Student: The target is the SCP2 sterol-binding domain-containing protein from Anaerolinea sp.

Target sequence: MQEPEKNRITQILLQAFQPEKAGAIKAVIQVELSGMNGGNYYLRIENGHLEGGEGRVEKPHLTLVSDMQTLMDILQKKSDPMNAFFQGRLQVKG

Starting minibinder: MSRKSLLFYEAMRRFFRENGIDVDVDVDVDGDDAREGAREFLLFIRLRIYYIMLPEEERRRVERLMERIRRA

Structure prediction before any mutation:
């Protein structure tokens, strides 16, 4: 294959992103995922656009820490992010 | 989306408006859109970004509100 499929998490978020709701946000978010197929991912929001990729960024405005299953549960509506946050399954630094 | 989350999102919208920030907290909770979970995750992210932009005293007020909702 000339290009492997993009990170599934990034693809899901890009497809759901609503530019009209982004306002004037300019931020870099680090996402740290543990567990099987975990890893470091980043999101960049600026000028009503979202981009994302794999890896660590130097000075993120916000860091989210979770295991992969918790994030997938949120994306699939099996859990919501505020409940995961209150339960400690989704941690926030920043 | 849970009822605690809806209460929190609306309270945060009102709180940010007092600080000159208009946050759209409407998430499409009806229908069959497979992207609803991702949209709620993105809303959570936006609220946290706005939170870190608040003055320290306002951030402390948000933390107290969150604790009340957690216990409810």
């Amino acid at each position: 294959m000339q290009e492997p499929e993009k990170n599934r998490i990034t693809q899901i978020l890009l497809q759901a992103f609503q530019p009209e709701k982004a306002g004037a946000i300019k931020a870099v978010i680090q996402v740290e995922l543990s567990g099987m197929n975990g890893g470091n991912y980043y999101l960049r929001i600026e000028n009503g656009h979202l981009e994302g990729g794999e890896g660590r960024v130097e000075k993120p405005h916000l860091t989210l820490v979770s295991d992969m299953q918790t994030l997938m549960d949120i994306l699939q509506k099996k859990s919501d992010p505020m409940n995961a946050f209150f339960q400690g399954r989704l941690q926030v630094k920043g | 989306m849970s009822r605690k989350s809806l209460l929190f999102y609306e309270a945060m919208r009102r709180f940010f408006r007092e600080n000159g920030i208009d946050v759209d907290v409407d998430v499409d909770v009806d229908g069959d859109d497979a992207r609803e979970g991702a949209r709620e995750f993105l809303l959570f992210i936006r609220l946290r970004i706005y939170y870190i932009m608040l003055p320290e005293e306002e951030r402390r007020r948000v933390e107290r509100l969150m604790e009340r909702i957690r216990r409810a």

All structures and binding outcomes here are computational predictions, not measured results.

Is changing the binder by F8W and R48L likely to strengthen binding?

Tutor: No, it probably weakens it. W8, in helix 1, still rests against target M82, and L48, in helix 2, keeps arginine's contacts with target L62 and V92. Elsewhere, binder S5 loses target M82 and binder I69 loses target F86, so the fit may loosen. The starting design remains the current lead.

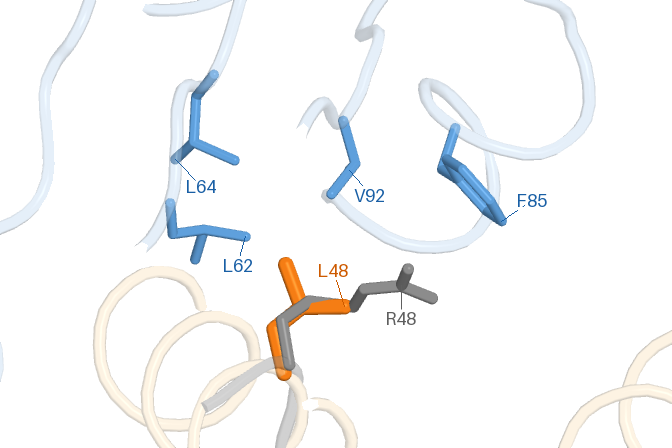
R48L beside target L62, L64, F85 and V92, with the old side chain gray, the new one orange and target residues blue. Here and below, any dashes link polar atoms that lie close in one sampled model; some don't hold up in repeat predictions, and the text doesn't count them.

Student: Do you estimate that F8T with R46P improves, impairs or maintains binding?

Tutor: It likely impairs it severely, and the model cannot place the binder reliably. In the current lead, F8 touches target M82, while R46 hydrogen-bonds to the backbone of target K21 and lies against target I25. Threonine offers less surface, and proline may distort helix 2.

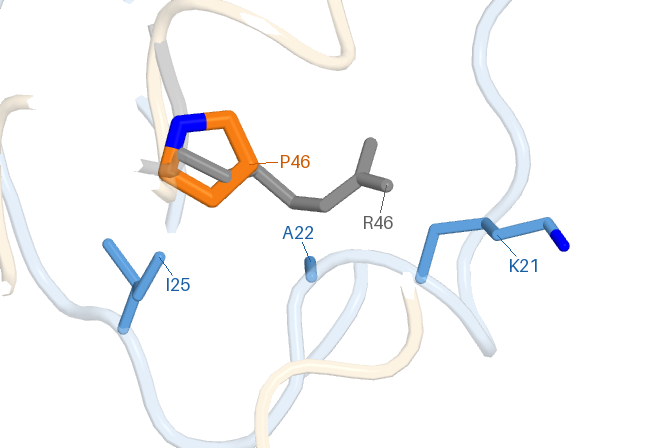
R46P near target K21, A22 and I25.

Student: How do S5R and E40N affect affinity for the target?

Tutor: They probably lower it. In helix 1, R5 trades serine's hydrogen bond to target D80 for a salt bridge and gives up target M82. In helix 2, N40 still touches target P81 and removes a negative charge near D80. The charges look better matched, but binder S2 loses its hydrogen bonds to D80, which may offset that.

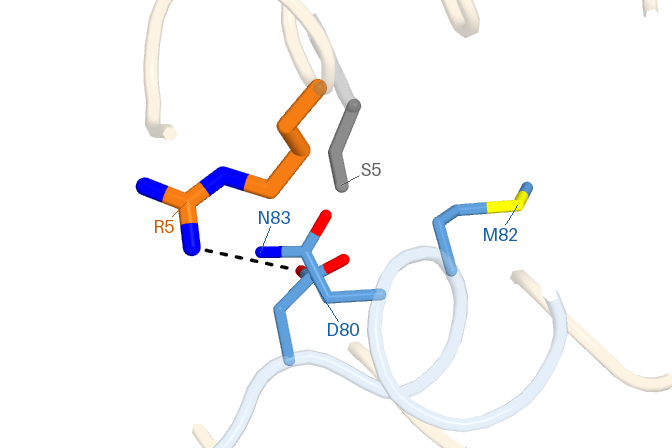
S5R near target D80, M82 and N83.

Student: What outcome do you expect from E40V and M66L, relative to the current lead?

Tutor: Binding is likely comparable, so neither is kept. V40 retains target P81 without the charge repulsion, and L66, in helix 3, shifts from target F85 to F86. Binder S2 again loses its bonds to target D80, but binder D28 gains a salt bridge to target K21. Gains and losses may cancel.

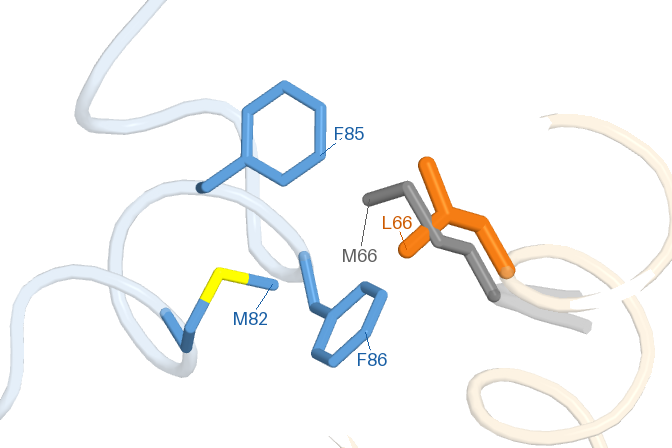
M66L near target M82, F85 and F86.

Student: What happens to binding when the binder carries F44K and I45T?

Tutor: It probably deteriorates sharply, with no dependable model of the complex. Both sit in helix 2, where F44 nestles among target P81, M82, F85, L90 and V92, and I45 meets target I29 and L64. Putting charged and polar groups against such a greasy surface is presumably costly.

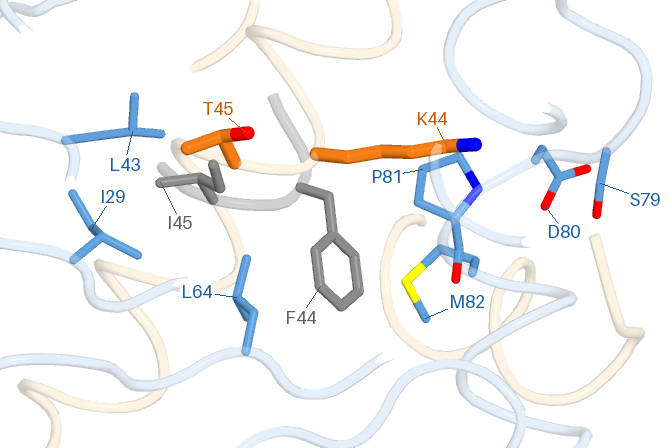
F44K and I45T overlaid on the earlier design's pose, near target I29, L64, P81 and M82.

Student: Are R39N and R70E likely to strengthen binding?

Tutor: No, they are probably neutral, and the current lead stands. In helix 2, N39 only grazes target A16 and Q18, which arginine leaned on. In helix 3, E70 still contacts target F86 despite the reversed charge. Neither arginine seems essential.

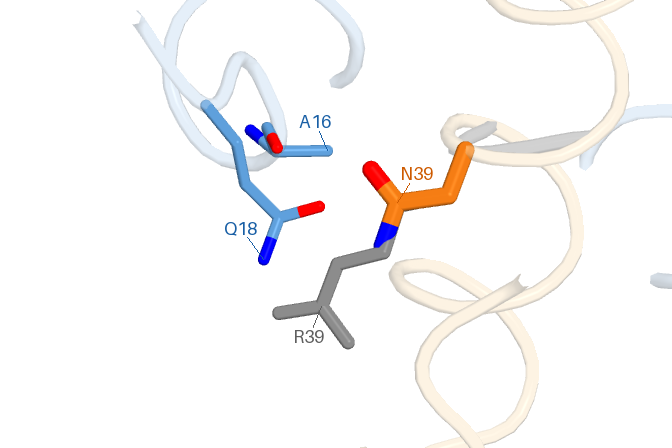
R39N beside target A16 and Q18.

Student: Would F8Y with D28E improve, impair or maintain binding?

Tutor: It likely improves it, and this design becomes the current lead. Y8 keeps the aromatic contact with target M82. In the binder's loop, D28 has no steady partner, whereas E28 hydrogen-bonds to target Q18 and forms a salt bridge with target K21. Glutamate's extra reach is a plausible cause, though tyrosine may contribute too.

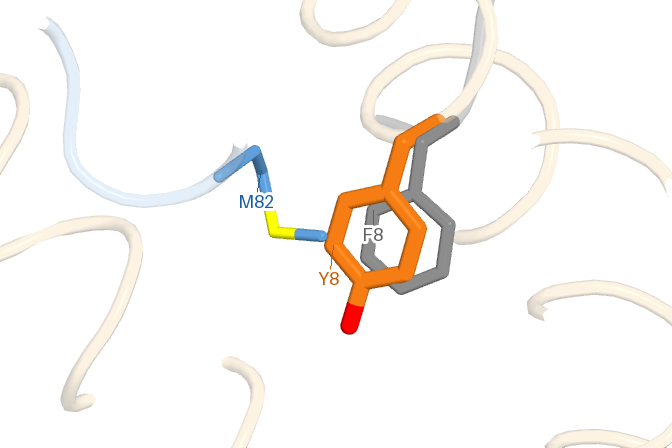
F8Y beside target M82.

Student: What do R39T and E40M do to affinity?

Tutor: They probably lower it. T39 merely brushes target Q18, where arginine made firmer contact. M40 keeps target P81 and removes the repulsion with target D80. Since other replacements at both positions appear in neutral designs, the contacts leave this drop largely unexplained.

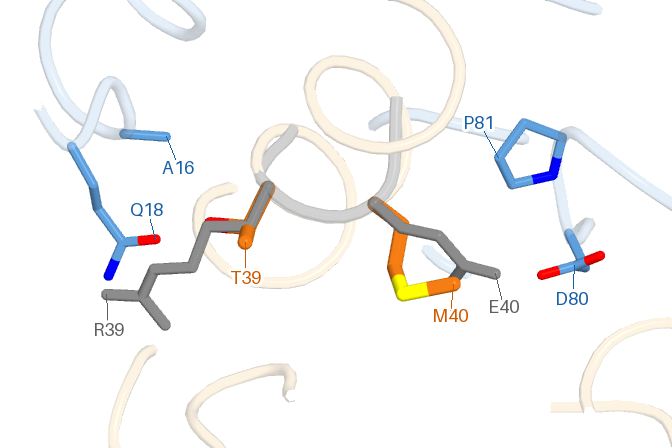
E40M and R39T near target A16, Q18, D80 and P81.

Student: How should M1R with Y50K compare with the current lead?

Tutor: Binding is likely impaired. Binder residue 1 hardly reaches the target as either methionine or arginine. In helix 2, Y50 covers target I25, but K50 finds no lasting contact. Losing that ring against a hydrophobic side chain may outweigh a new contact between binder K4 and target F86.

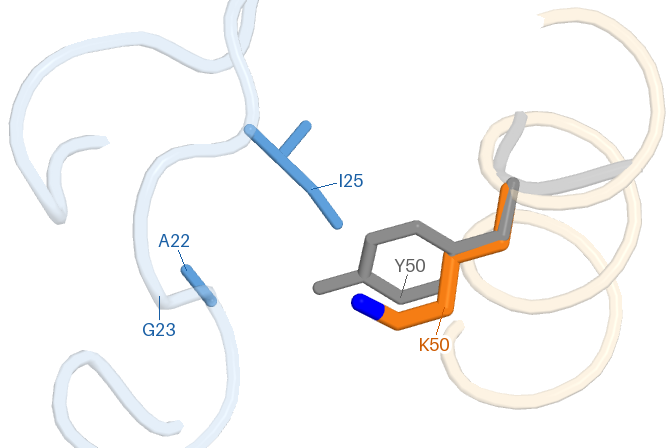
Y50K near target A22, G23 and I25.

Student: What happens to binding with R46I and R70Q?

Tutor: It probably deteriorates. I46 still touches target K21 and I25, but its side chain cannot make arginine's hydrogen bond to the K21 backbone. Q70 stays against target F86 and adds a hydrogen bond to its backbone. The bond lost at position 46 is the likelier cause.

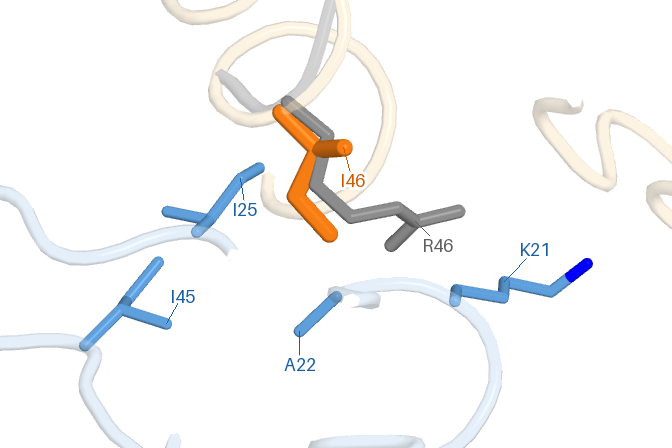
R46I near target K21, A22, I25 and I45.

Student: Are M1K and Y9I likely to strengthen binding?

Tutor: No, they are probably neutral and are not kept. K1 stays on the fringe of target D80, and I9 takes over tyrosine's contact with target M82. Binder K4 and Y8 pick up target F86, while binder S2 loses a hydrogen bond to D80. Position 9 apparently manages without a ring.

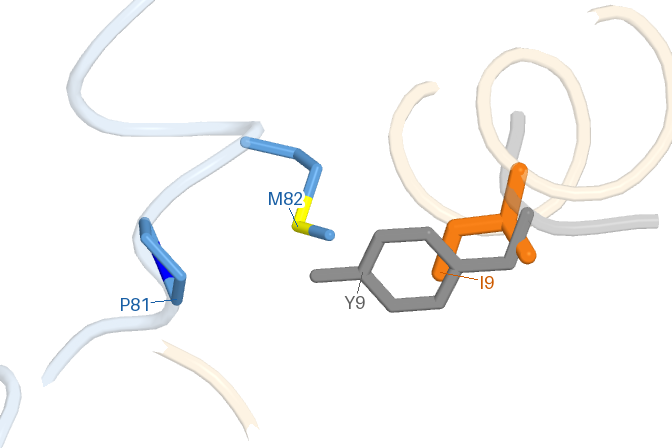
Y9I beside target P81 and M82.

Student: What is your estimate for E36L with E56P?

Tutor: It likely maintains binding, leaving the current lead in place. L36, in helix 2, still lies against target K77 but gives up glutamate's salt bridge. Position 56, in helix 3, has no steady target contact either way. The bridge seems dispensable, though a new hydrogen bond from binder R39 to the target A16 backbone may compensate.

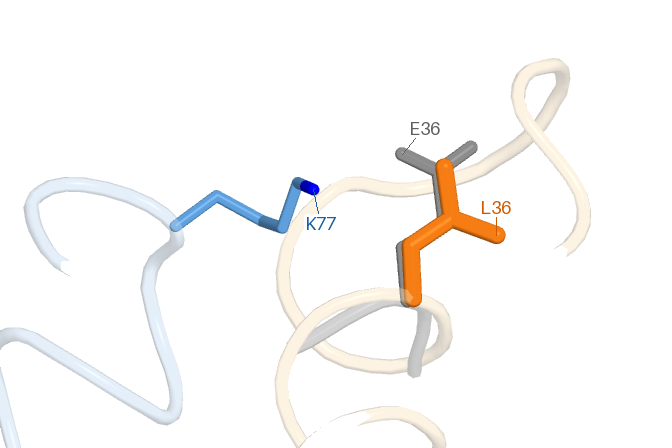
E36L beside target K77.

Student: How do R35D and R46A affect affinity?

Tutor: They probably lower it greatly. In helix 2, D35 touches target A16, which arginine only skims. A46, however, loses the hydrogen bond to target K21 and scarcely reaches target I25. Binder D24 and D26 also let go of K21, suggesting that R46 helps hold this edge of the interface together.

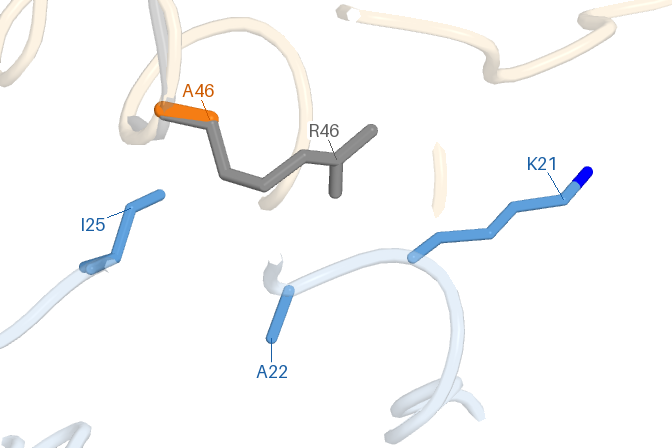
R46A near target K21, A22 and I25.

Student: What do you expect from D33P and F41L, relative to the current lead?

Tutor: Binding is likely improved, making this the current lead. P33 keeps aspartate's contact with target K77 and adds target Q76. It sits early in helix 2, where proline is often tolerated. L41 leaves phenylalanine's partners, target L13, L64, L71 and I74, and touches target P81. Binder A38 gains target L13, and binder K4 gains target F86. The smaller leucine may let the helix settle differently, but neither change is tested alone.

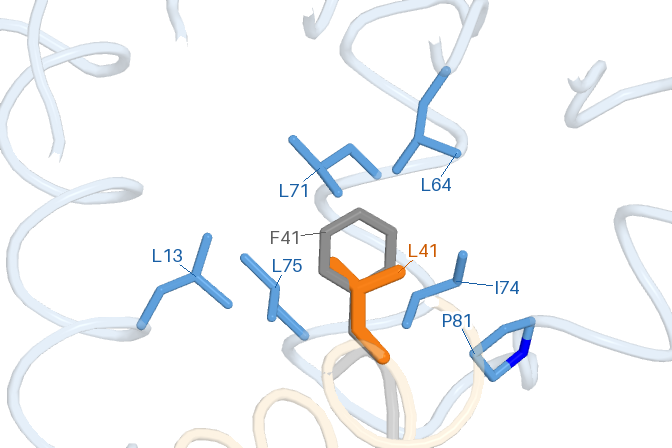
F41L among target L13, L64, L71, I74, L75 and P81.

Student: What happens to binding when the binder carries A34M and L42K?

Tutor: It probably deteriorates badly. In helix 2, M34 makes fuller contact with target L75 than alanine does. But whereas L42 fits against target L13, A16 and F17, K42 retains only F17, and binder D24 loses its salt bridge to target K21. A charge in this hydrophobic patch is the likely problem.

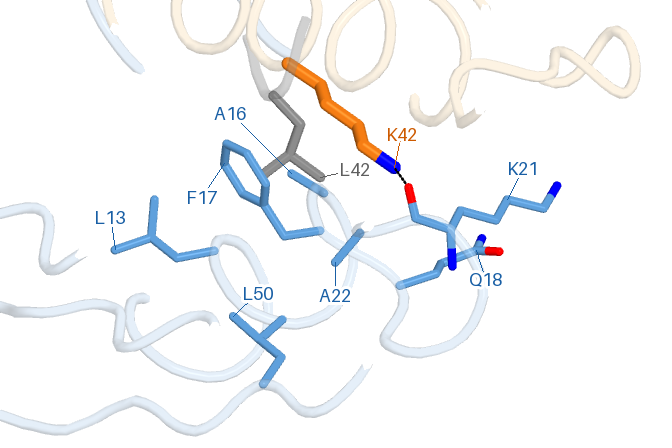
L42K near target L13, A16, F17, Q18 and K21.

Student: Are A38V and E40S likely to strengthen binding?

Tutor: No, they probably weaken it greatly. V38 extends alanine's contact with target L13 to target I12 and A16, and S40 keeps target P81. Yet binder S2 loses target D80, and binder K4 loses target F86. Valine may crowd the interface, and both new residues favor a helix less than the old ones. Extra contacts need not mean a better fit.

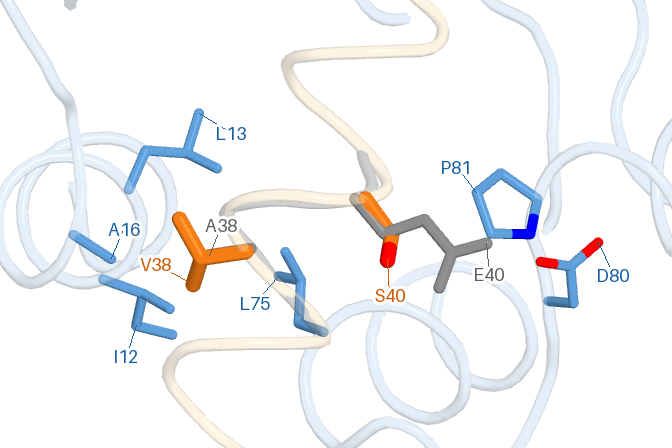
A38V and E40S near target I12, L13, A16, L75, D80 and P81.

Student: Would D26W with E36W improve, impair or maintain binding?

Tutor: It likely impairs it heavily, and no trustworthy bound arrangement emerges. In the current lead, loop residue D26 makes a backbone hydrogen bond with target K21, and E36 pairs with target K77. Leucine is tolerated at 36, so tryptophan's bulk or a disturbed loop seems a better explanation than the lost salt bridge.

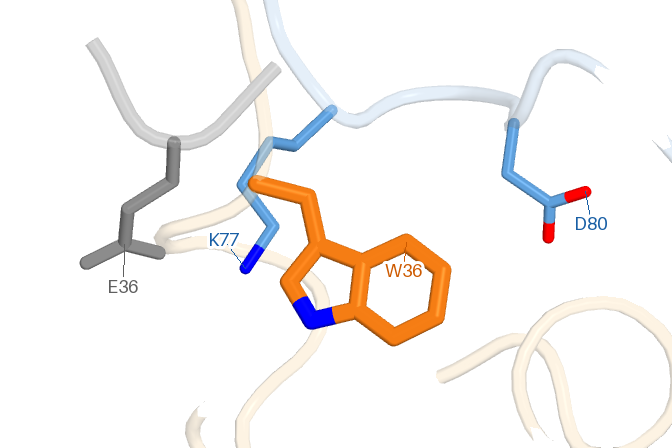
E36W overlaid on the earlier design's pose, near target K77 and D80.

Student: How do A38G and F44I affect affinity?

Tutor: They probably lower it drastically, and the binder's placement becomes uncertain. Glycine removes the methyl group that meets target L13 and may loosen helix 2. Isoleucine is hydrophobic, but perhaps cannot span the pocket around target P81, M82 and F85 as phenylalanine's ring does. Either change could be responsible.

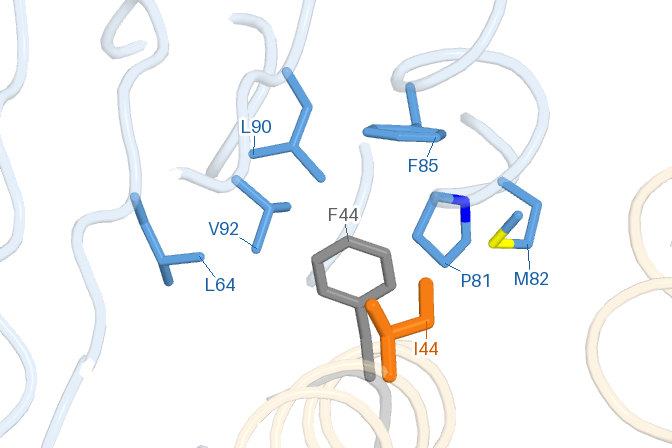
F44I among target L64, P81, M82, F85, L90 and V92.

Student: Which design is best overall?

Tutor: The one carrying F8Y, D28E, D33P and F41L. It is predicted to bind far better than the start, with a confidently modelled interface.

Final sequence: MSRKSLLYYEAMRRFFRENGIDVDVDVEVDGDPAREGARELLLFIRLRIYYIMLPEEERRRVERLMERIRRA

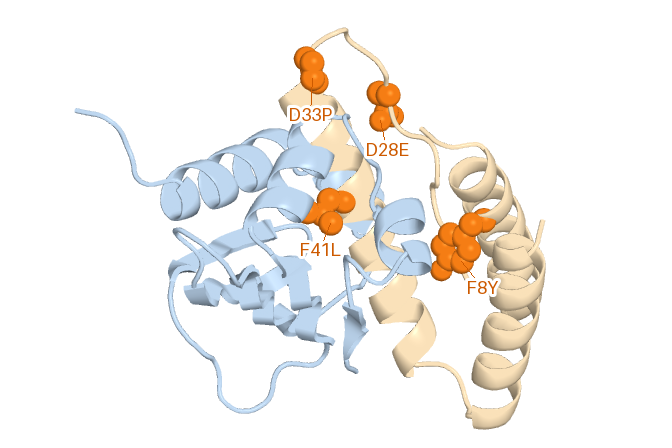
The final complex, with the target pale blue, the binder pale orange and side chains that differ from the start as orange spheres.

Student: What does this target want from a binder?

Tutor: The predictions favor a hydrophobic face on binder helix 2, with F44 in the pocket around target M82 and F85, L42 against target L13 and F17, and I45, I49 and Y50 covering the stretch from target I25 to I29. Size seems to matter too: alanine at 38 fares better than valine or glycine, and the best design has leucine at 41 and proline at 33.

At the edge, they favor polar partners for target K21: R46 bonding to its backbone, and acidic D24 and E28 pairing with its charge. On the flanks, binder Y8 and a hydrophobic residue at 9 cover target M82, while helix 3 meets target F85 and F86. Binder positions 1, 56 and 70 appear more forgiving.

Because the changes come in pairs, the role of any one is an inference. Still, the predictions argue against charges on the hydrophobic face, replacing F44 or R46, proline or glycine in the middle of helix 2, and tryptophan at 26 and 36 together. They also give no reason to remove E40 just because it sits near target D80, since no design that replaces it is predicted to bind better.